The target is a nucleotidyltransferase from Sinirhodobacter: MGDVPEKPSQALMQGRHVIRQLVAQHRASNPRVFGSVLRREDGEDSDLDILVDPMPQTTLFDLGGLQEALEEALDVRVDVRTPRDLPERVRYRVLSEAVPV

The starting binder is a nanobody: QVQLVETGGGLVQAGGSLRLSCVASGGTLRIYLMGWFRQAPGKERDFVAGIDLGNGNTYYQDSVKGRFTISRDNAKNTVYLQMNSLKPEDTAVYYCKANLIDDDDILNPIEVWGRGTLVTVSS

Folding the sequences together gives this model.
């Protein structure tokens, strides 16, 4: 790979399979994206916002490890969230807009 | 293109029930999420409930949890909203929404909306 992704949207499109794999490896499921990557509204300094469904046994260590693994694999900043982590004010809008990886 | 048709709206007294239906037809893109939104006069359109068509997970606005149930009939490409214990605050035009995706370009999701169906809950 001679090219480092400059935007989260580029990193997402190049790394969809690795995102699915890492999410499963960290006891989570149903990776979706939301935020500025949609309609390619992101900039170089944007985070890649990823929403996952945790399993009942999923810990903060699993989710923190997932975020670190994604940042390493994709070479962009990643923000891993669950539905309960979203602020109530925006939670349902995000759930209704998020796109599966 | 996908078209959505809502039915089931009407006038009901507080405490009553209604069942809304939304039938999706046409189009070639995959529908991955369907749901219901509502808009009261002078307010923004607000999320009510949604269902993920891949895994069946459901999502509800806190104000309707326990009173409303979203469900689907995959054979008929239809989504339902069962509304129980209705309150005057539930009065709104209810819109069905479908989210469509081209699996080759997930960064351009498409939203399709129905025309809406009016629900009026009287005191």

The site combines helical target residues (Ser9, Leu12, Met13, Arg16, Tyr92 and Leu95 to Glu97) with loop residues (Asn30, Arg32, Val33, Val37 to Arg40, Asp53 and Ala98 to Val101). Numbering runs sequentially along each chain, with no antibody scheme. Structures and outcomes are computed rather than measured, with each mutation's effect inferred from the predicted interface. Each candidate is made from and compared with the best design so far, called the reference.

The first candidate is Asp103Leu in CDR3, where the aspartate's backbone hydrogen bonds to target Arg16. As far as predicted binding goes, the mutation is detrimental. Leucine only grazes Arg16, and it probably suits that positively charged neighbour less well than an acid does.

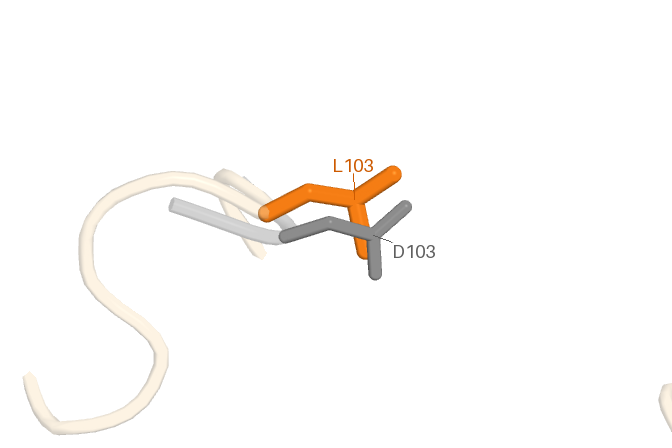
Asp103Leu, with the old side chain gray and the new one orange; target residues, blue in these close-ups, are too distant to be drawn here. These views use one predicted model apiece and draw its polar contacts as dashes; the text goes by what most predictions agree on, which may be fewer bonds.

Leu107Tyr changes a CDR3 leucine that nestles among target Ser9, Leu12, Met13, Val37 and Arg40 and pairs its backbone with that of Arg39. The variant is predicted to bind less strongly than the reference. Tyrosine keeps the backbone bond, Leu12 and Met13, but trades the other partners for target Arg16, Val33 and Val99. Binder Lys97 also loses its bond to target Ser96, and binder Ile106 leaves Met13. The ring seems too long for the leucine's niche.

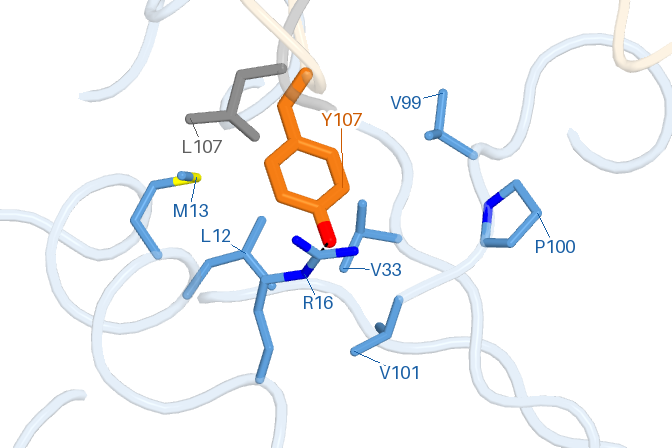
Leu107Tyr with target Leu12, Met13, Arg16, Val33 and Val99.

In CDR1, Tyr32Trp enlarges a ring that rests against target Val99 and Pro100. The modelled binder holds on about as tightly as the reference, so tyrosine stays. Tryptophan keeps both contacts and adds target Ala98, but the extra surface apparently buys little.

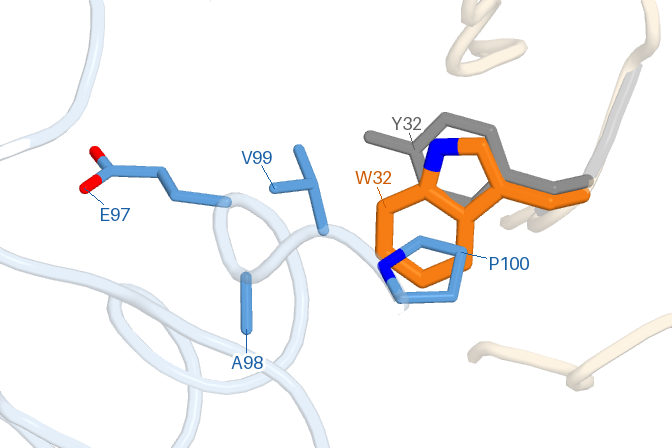
Tyr32Trp beside target Glu97, Ala98, Val99 and Pro100.

Tyr59Trp replaces a CDR2 tyrosine that hydrogen bonds to target Arg32 and lies against Leu95. Predicted affinity improves, and this candidate becomes the reference. Tryptophan gives up the hydrogen bond but covers both target Tyr92 and Leu95, while binder Ile106 gains contact with target Leu12 and Val99. A broader ring plausibly suits this hydrophobic helix face better.

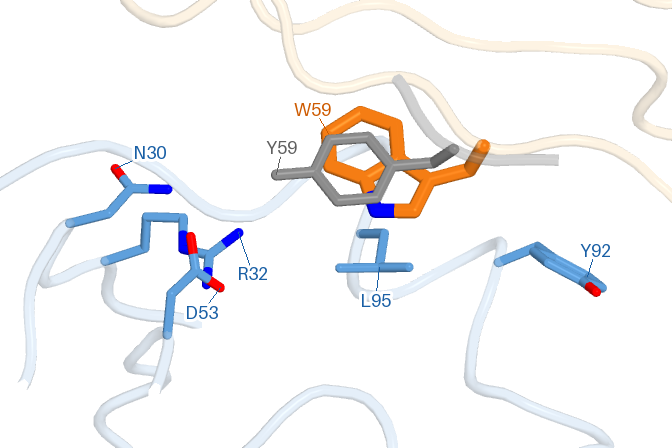
Tyr59Trp with target Asn30, Arg32, Asp53, Tyr92 and Leu95.

Leu33Pro + Asn99Arg + Leu107Tyr alters CDR1 and CDR3 together. Binder Leu33 contacts target Ser96, Asn99 bonds to that serine's backbone, and Leu107 occupies its niche by target Leu12 and Met13. For predicted binding, the combination is severely detrimental. The binder cannot be placed reliably, so there are no new contacts to interpret. Tyr107 has already hurt on its own, but the blame here cannot be divided.

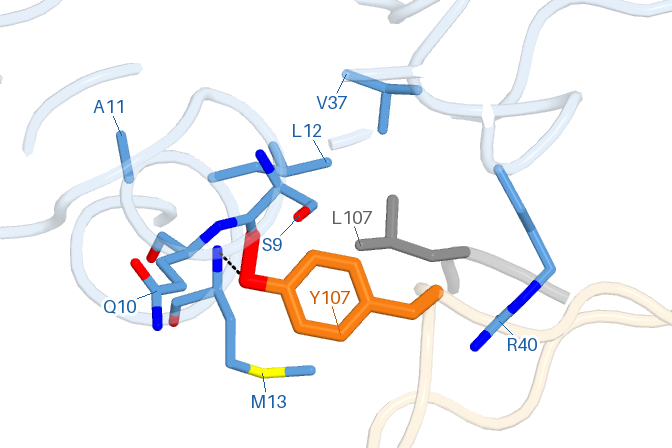
The Leu107Tyr part of this candidate, with target Ser9 to Met13, Val37 and Arg40.

Lys97Asp reverses a charge at the base of CDR3, where the lysine now only brushes target Ser96. The variant is expected to bind far less strongly than the reference. Aspartate finds no stable target contact, and binder Ile106 loses target Leu12. These changes hardly explain so large a drop. The lysine may support the loop's shape or offset the many acids in CDR3.

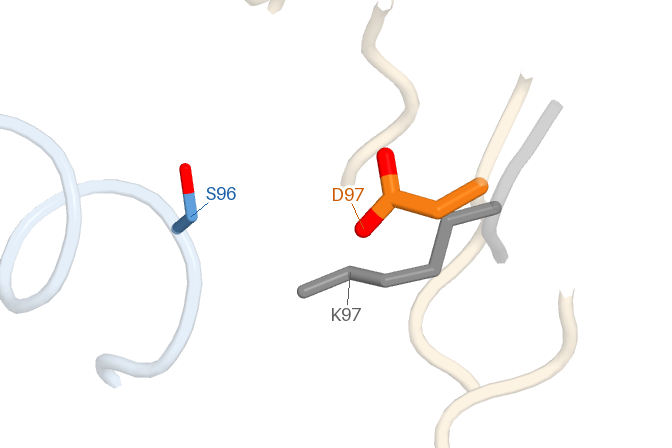
Lys97Asp near target Ser96.

Next is Leu107Tyr alone on the Trp59 background, where the leucine still sits among target Ser9, Leu12, Met13, Val37 and Arg40. In the prediction, the binder holds on more loosely than the reference. Tyrosine again shifts toward target Arg16, Val33 and Val99. Binder Asp103 loses its bond to Arg16, and binder Ile106 loses Leu12 and Val99, suggesting that the ring gains contacts by displacing its neighbours.

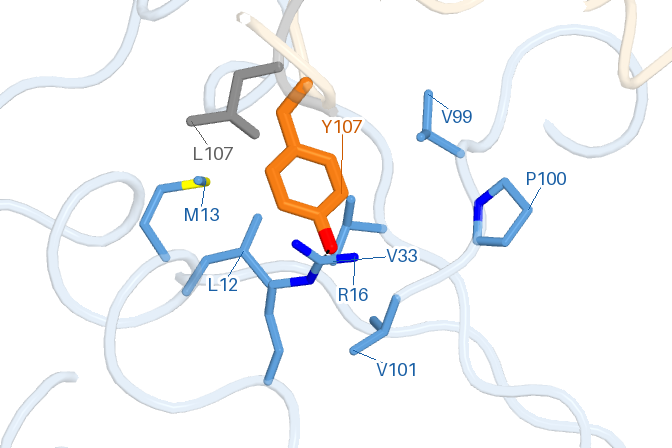
Leu107Tyr among target Leu12, Met13, Arg16, Val33 and Val99 to Val101.

Tyr32Phe + Leu33Asp + Asn99Asp changes the ring against target Val99 and Pro100, along with two binder residues that meet target Ser96. Computed affinity is greatly reduced, and no trustworthy bound arrangement emerges. Two new acids near target Glu97 could be repulsive, though none of the mutations is tested separately.

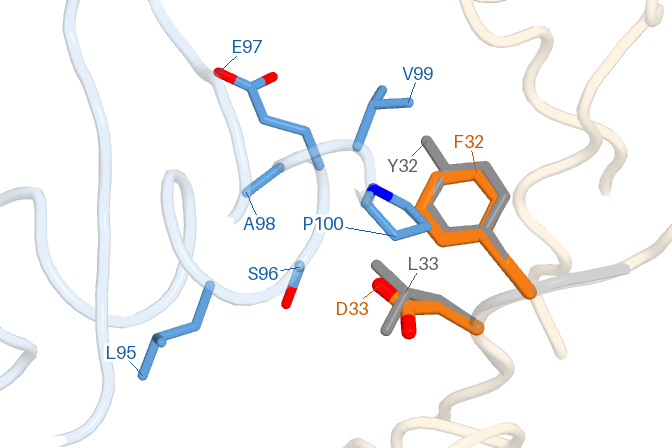
Tyr32Phe and Leu33Asp laid onto the earlier design's pose, with target Leu95 to Pro100.

Leu107Trp puts the largest side chain where leucine meets target Leu12, Met13 and Val37 and bonds to the Arg39 backbone. Its predicted effect on binding is strongly detrimental. Tryptophan touches the same residues as leucine, but the backbone bond disappears. So do the salt bridge from binder Asp105 to target Arg40 and the contact between binder Ile106 and target Val99. The extra bulk probably levers the loop out of position.

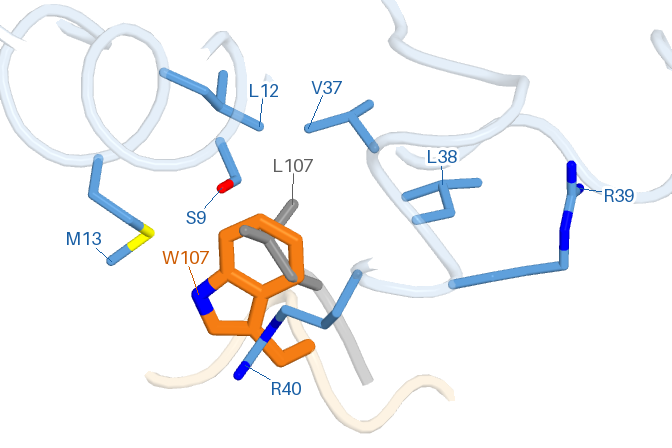
Leu107Trp with target Ser9, Leu12, Met13 and Val37 to Arg40.

Leu107Asp swaps that same leucine, held between target Leu12, Met13 and Val37, for an acid of similar shape. This variant is modelled as binding far more weakly than the reference, and its position on the target is uncertain. The likely cost is stripping water from a charge to fit it into a largely nonpolar niche, even with arginines close by.

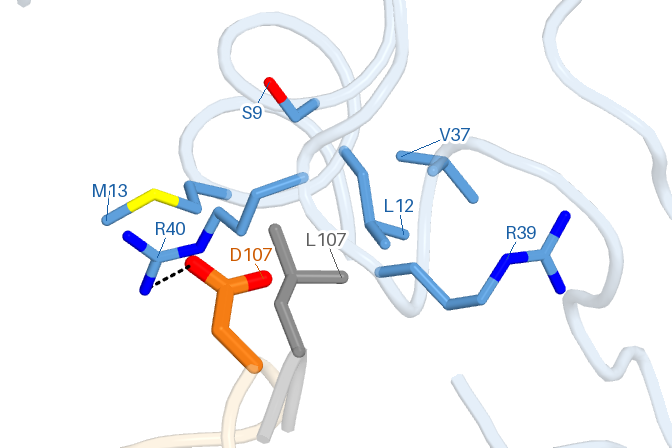
Leu107Asp with target Ser9, Leu12, Met13, Val37, Arg39 and Arg40.

Lys97Ser makes the lysine that skims target Ser96 small and neutral. The binder is expected to hold on much more loosely than the reference, and it settles into no dependable placement. Since serine and aspartate both fare badly, losing the lysine's charge or length looks like the shared cause.

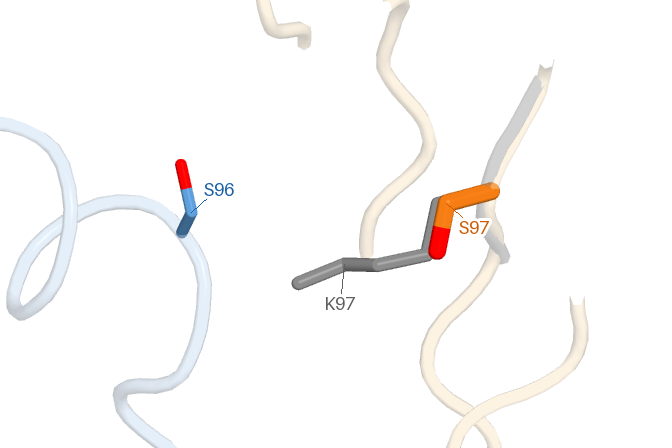
Lys97Ser laid onto the earlier design's pose, next to target Ser96.

Asn55Gly + Asn99Val + Asp105Gly replaces three polar binder residues. Asn55 in CDR2 lightly touches target Asn30 and Asp53, Asn99 bonds to the target Ser96 backbone, and Asp105 pairs with target Arg40. Predicted affinity falls sharply, leaving no reliable complex to inspect. Lost polar contacts and glycine's added flexibility could both contribute.

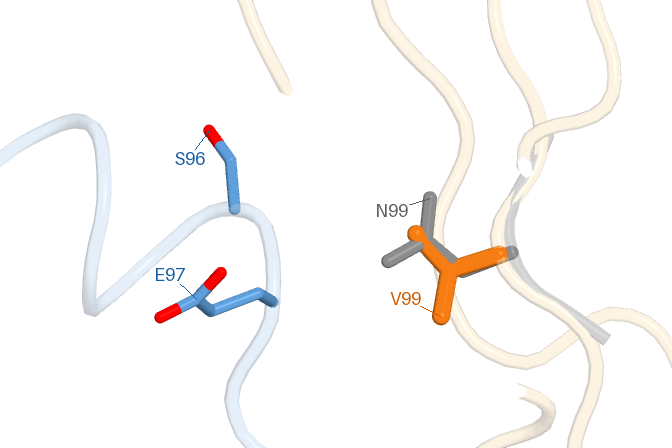
Asn99Val laid onto the earlier design's pose, with target Ser96 and Glu97.

Trp59Glu puts an acid in place of the ring covering target Tyr92 and Leu95. For binding, the computed effect is detrimental. Glutamate retains only Leu95, and a new bond from binder Tyr32 to the target Ala98 backbone does not make up the difference. Neither tyrosine nor glutamate lies against Tyr92 from this position, which suggests that this contact is tryptophan's advantage.

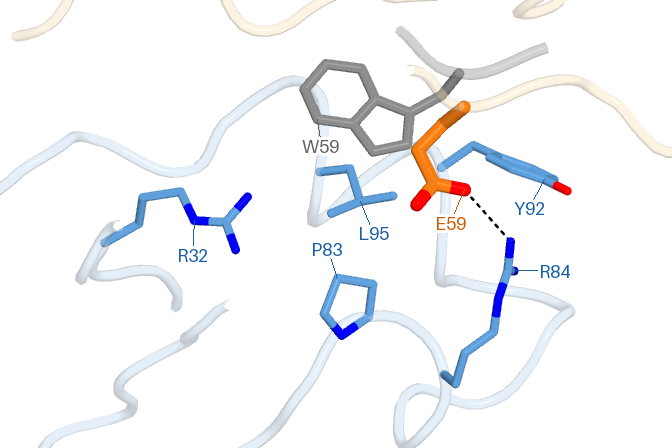
Trp59Glu with target Arg32, Pro83, Arg84, Tyr92 and Leu95.

Asn55Arg + Asn99Arg + Asp105Met gives long side chains to the binder positions that sit near target Asn30 and Asp53, bond to the target Ser96 backbone and pair with target Arg40, respectively. The variant is predicted to bind far less strongly than the reference, and its placement is too uncertain to read contacts from. Adding two positive charges while removing an acid may be a poor match for this arginine-rich site, but no single mutation can be held responsible.

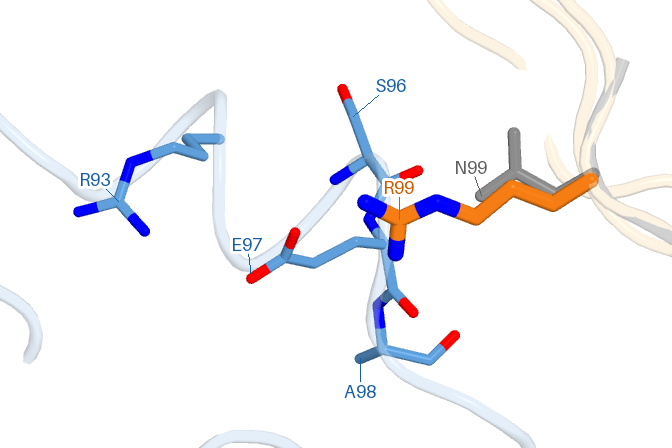
Asn99Arg laid onto the earlier design's pose, with target Arg93 and Ser96 to Ala98.

Asp52Glu lengthens a CDR2 acid that only just reaches target Asn30. The modelled binder holds on more tightly than the reference and replaces it, carrying Trp59 along. Glutamate hydrogen bonds to Asn30 and forms a salt bridge with target Arg32. The added reach apparently outweighs both its closeness to the like charge of target Asp53 and binder Ile106's loss of target Leu12 and Val99.

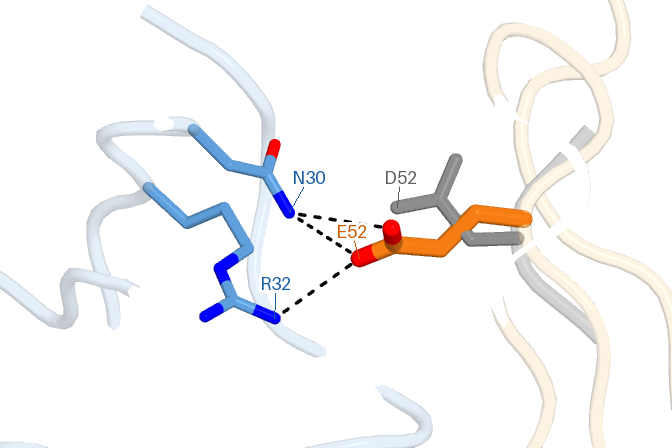
Asp52Glu with target Asn30 and Arg32.

Asn99Tyr puts a ring in place of the CDR3 amide that hydrogen bonds to the target Ser96 backbone. Expected affinity is reduced. Tyrosine leans on Ser96 without making that bond, and binder Lys97, which in this reference bonds to the same backbone, lets go as well. In this setting, the new packing seems too little to pay for two lost hydrogen bonds.

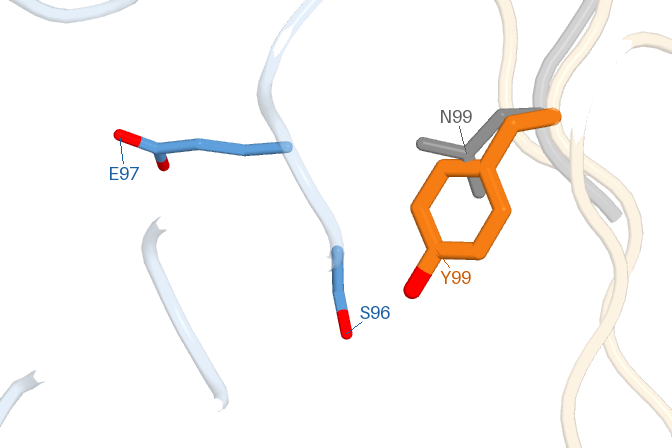
Asn99Tyr beside target Ser96 and Glu97.

Asp103Tyr returns to the CDR3 aspartate whose backbone bonds to target Arg16. As far as predicted binding goes, this mutation is detrimental. Tyrosine preserves the backbone bond, so the contacts do not explain the drop. Leucine and tyrosine both remove a negative charge near Arg16, which hints that the aspartate helps through longer-range electrostatic attraction.

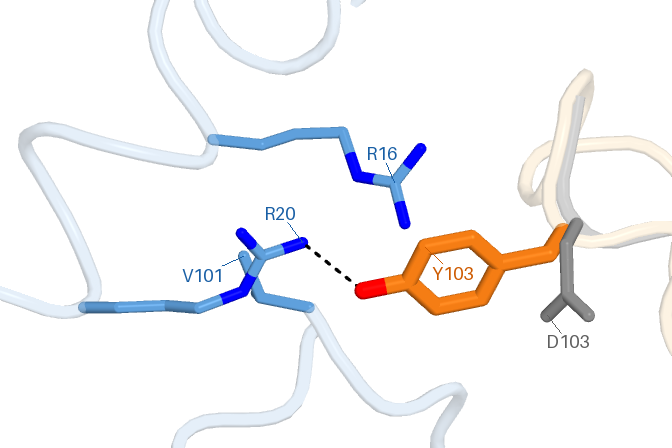
Asp103Tyr with target Arg16, Arg20 and Val101.

Tyr32Ile exchanges the CDR1 ring lying on target Val99 and Pro100 for a branched aliphatic side chain. The variant is computed to bind about as strongly as the reference, and tyrosine is kept. Isoleucine meets the same two residues, while binder Ile106 regains target Val99. With tyrosine, tryptophan and isoleucine all faring similarly, this patch appears to want hydrophobic cover without being particular about its shape.

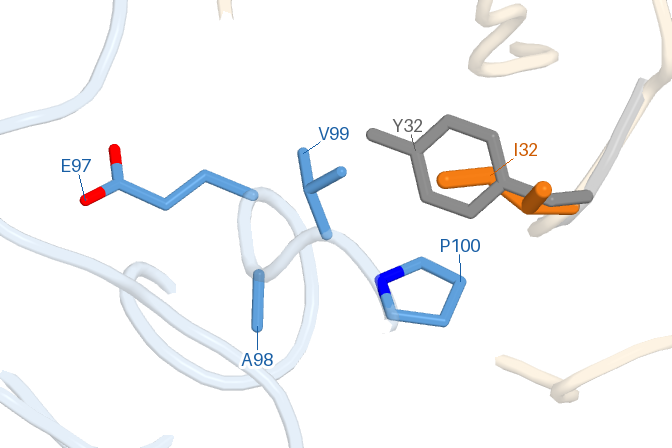
Tyr32Ile with target Glu97 to Pro100.

Leu33Asn + Asn99Tyr + Ile101Val changes one residue in CDR1 and two in CDR3. Binder Leu33 rests on target Ser96, Asn99 bonds to that serine's backbone, and Ile101 lies against target Val99. The binder is predicted to hold on more tightly than the reference, so all three mutations are carried forward. Asn33 hydrogen bonds to the backbones of target Leu95 and Ser96, Tyr99 covers target Ser96 and Glu97, and binder Val101 keeps the contact with target Val99. Around them, binder Tyr32 gains a bond to the target Glu97 backbone and a contact with Ala98, and binder Trp59 reaches Ser96. Binder Lys97 loses its bond to Ser96, and binder Ile106 leaves target Met13.

Tyr99 is detrimental alone on the same reference, so the accompanying mutations matter. One plausible reading is that Asn33 takes over the backbone hydrogen bonding that Asn99 supplied, leaving position 99 free to pack. Neither Asn33 nor Val101 is tested alone, however, so the gain belongs to the combination.

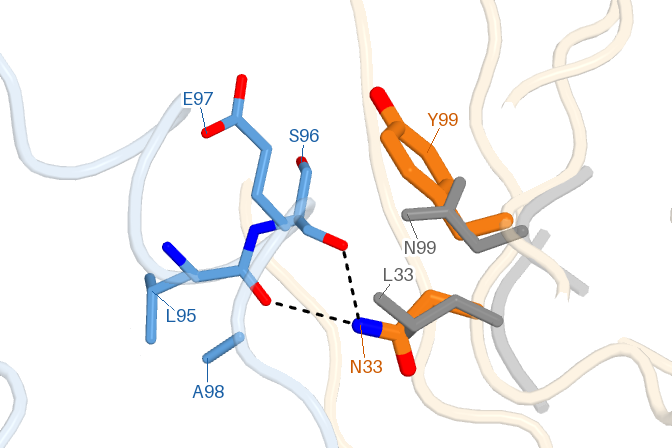
Leu33Asn and Asn99Tyr with target Leu95 to Ala98.

The best design overall is Leu33Asn + Asp52Glu + Tyr59Trp + Asn99Tyr + Ile101Val. It is predicted to bind far better than the starting nanobody, and its interface is modelled with confidence.

Its sequence is: QVQLVETGGGLVQAGGSLRLSCVASGGTLRIYNMGWFRQAPGKERDFVAGIELGNGNTWYQDSVKGRFTISRDNAKNTVYLQMNSLKPEDTAVYYCKAYLVDDDDILNPIEVWGRGTLVTVSS

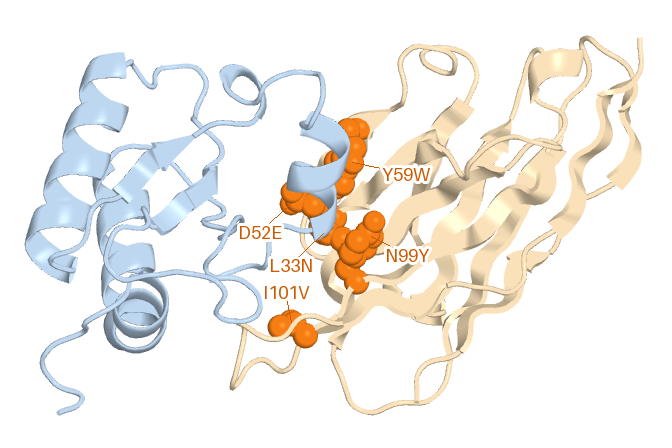
The whole final complex, with the target pale blue, the binder pale orange and the side chains that differ from the start shown as orange spheres.

Against this target, the predictions favor a CDR3 anchored by a medium-sized aliphatic residue. Binder Leu107 fits among target Ser9, Leu12, Met13, Val37 and Arg40 while pairing its backbone with Arg39, and tyrosine, tryptophan and aspartate all do worse there. They also favor acids by the target's arginines: binder Asp103 near Arg16, and a glutamate at binder position 52, long enough to reach Arg32. Binder Asp105 pairs with target Arg40 in the same spirit, though it is never mutated alone.

Along the target stretch from Tyr92 to Pro100, the predictions favor a broad ring at binder position 59 over Tyr92 and Leu95, and a hydrophobic side chain at position 32 over Val99 and Pro100, where several shapes serve. The target backbone around Ser96 seems to want a neutral hydrogen-bonding partner, supplied by binder Asn99 at first and by Asn33 in the preferred combination with Tyr99 and Val101. Binder Lys97 is worth keeping even though it makes little direct contact.

The changes the predictions disfavor are extra bulk or an acid at binder position 107, an acid at 59, nonpolar or aromatic replacements for Asp103, and Tyr99 without its companions. Combinations that add acids around target Ser96, or that add arginines while removing Asp105, are also best avoided.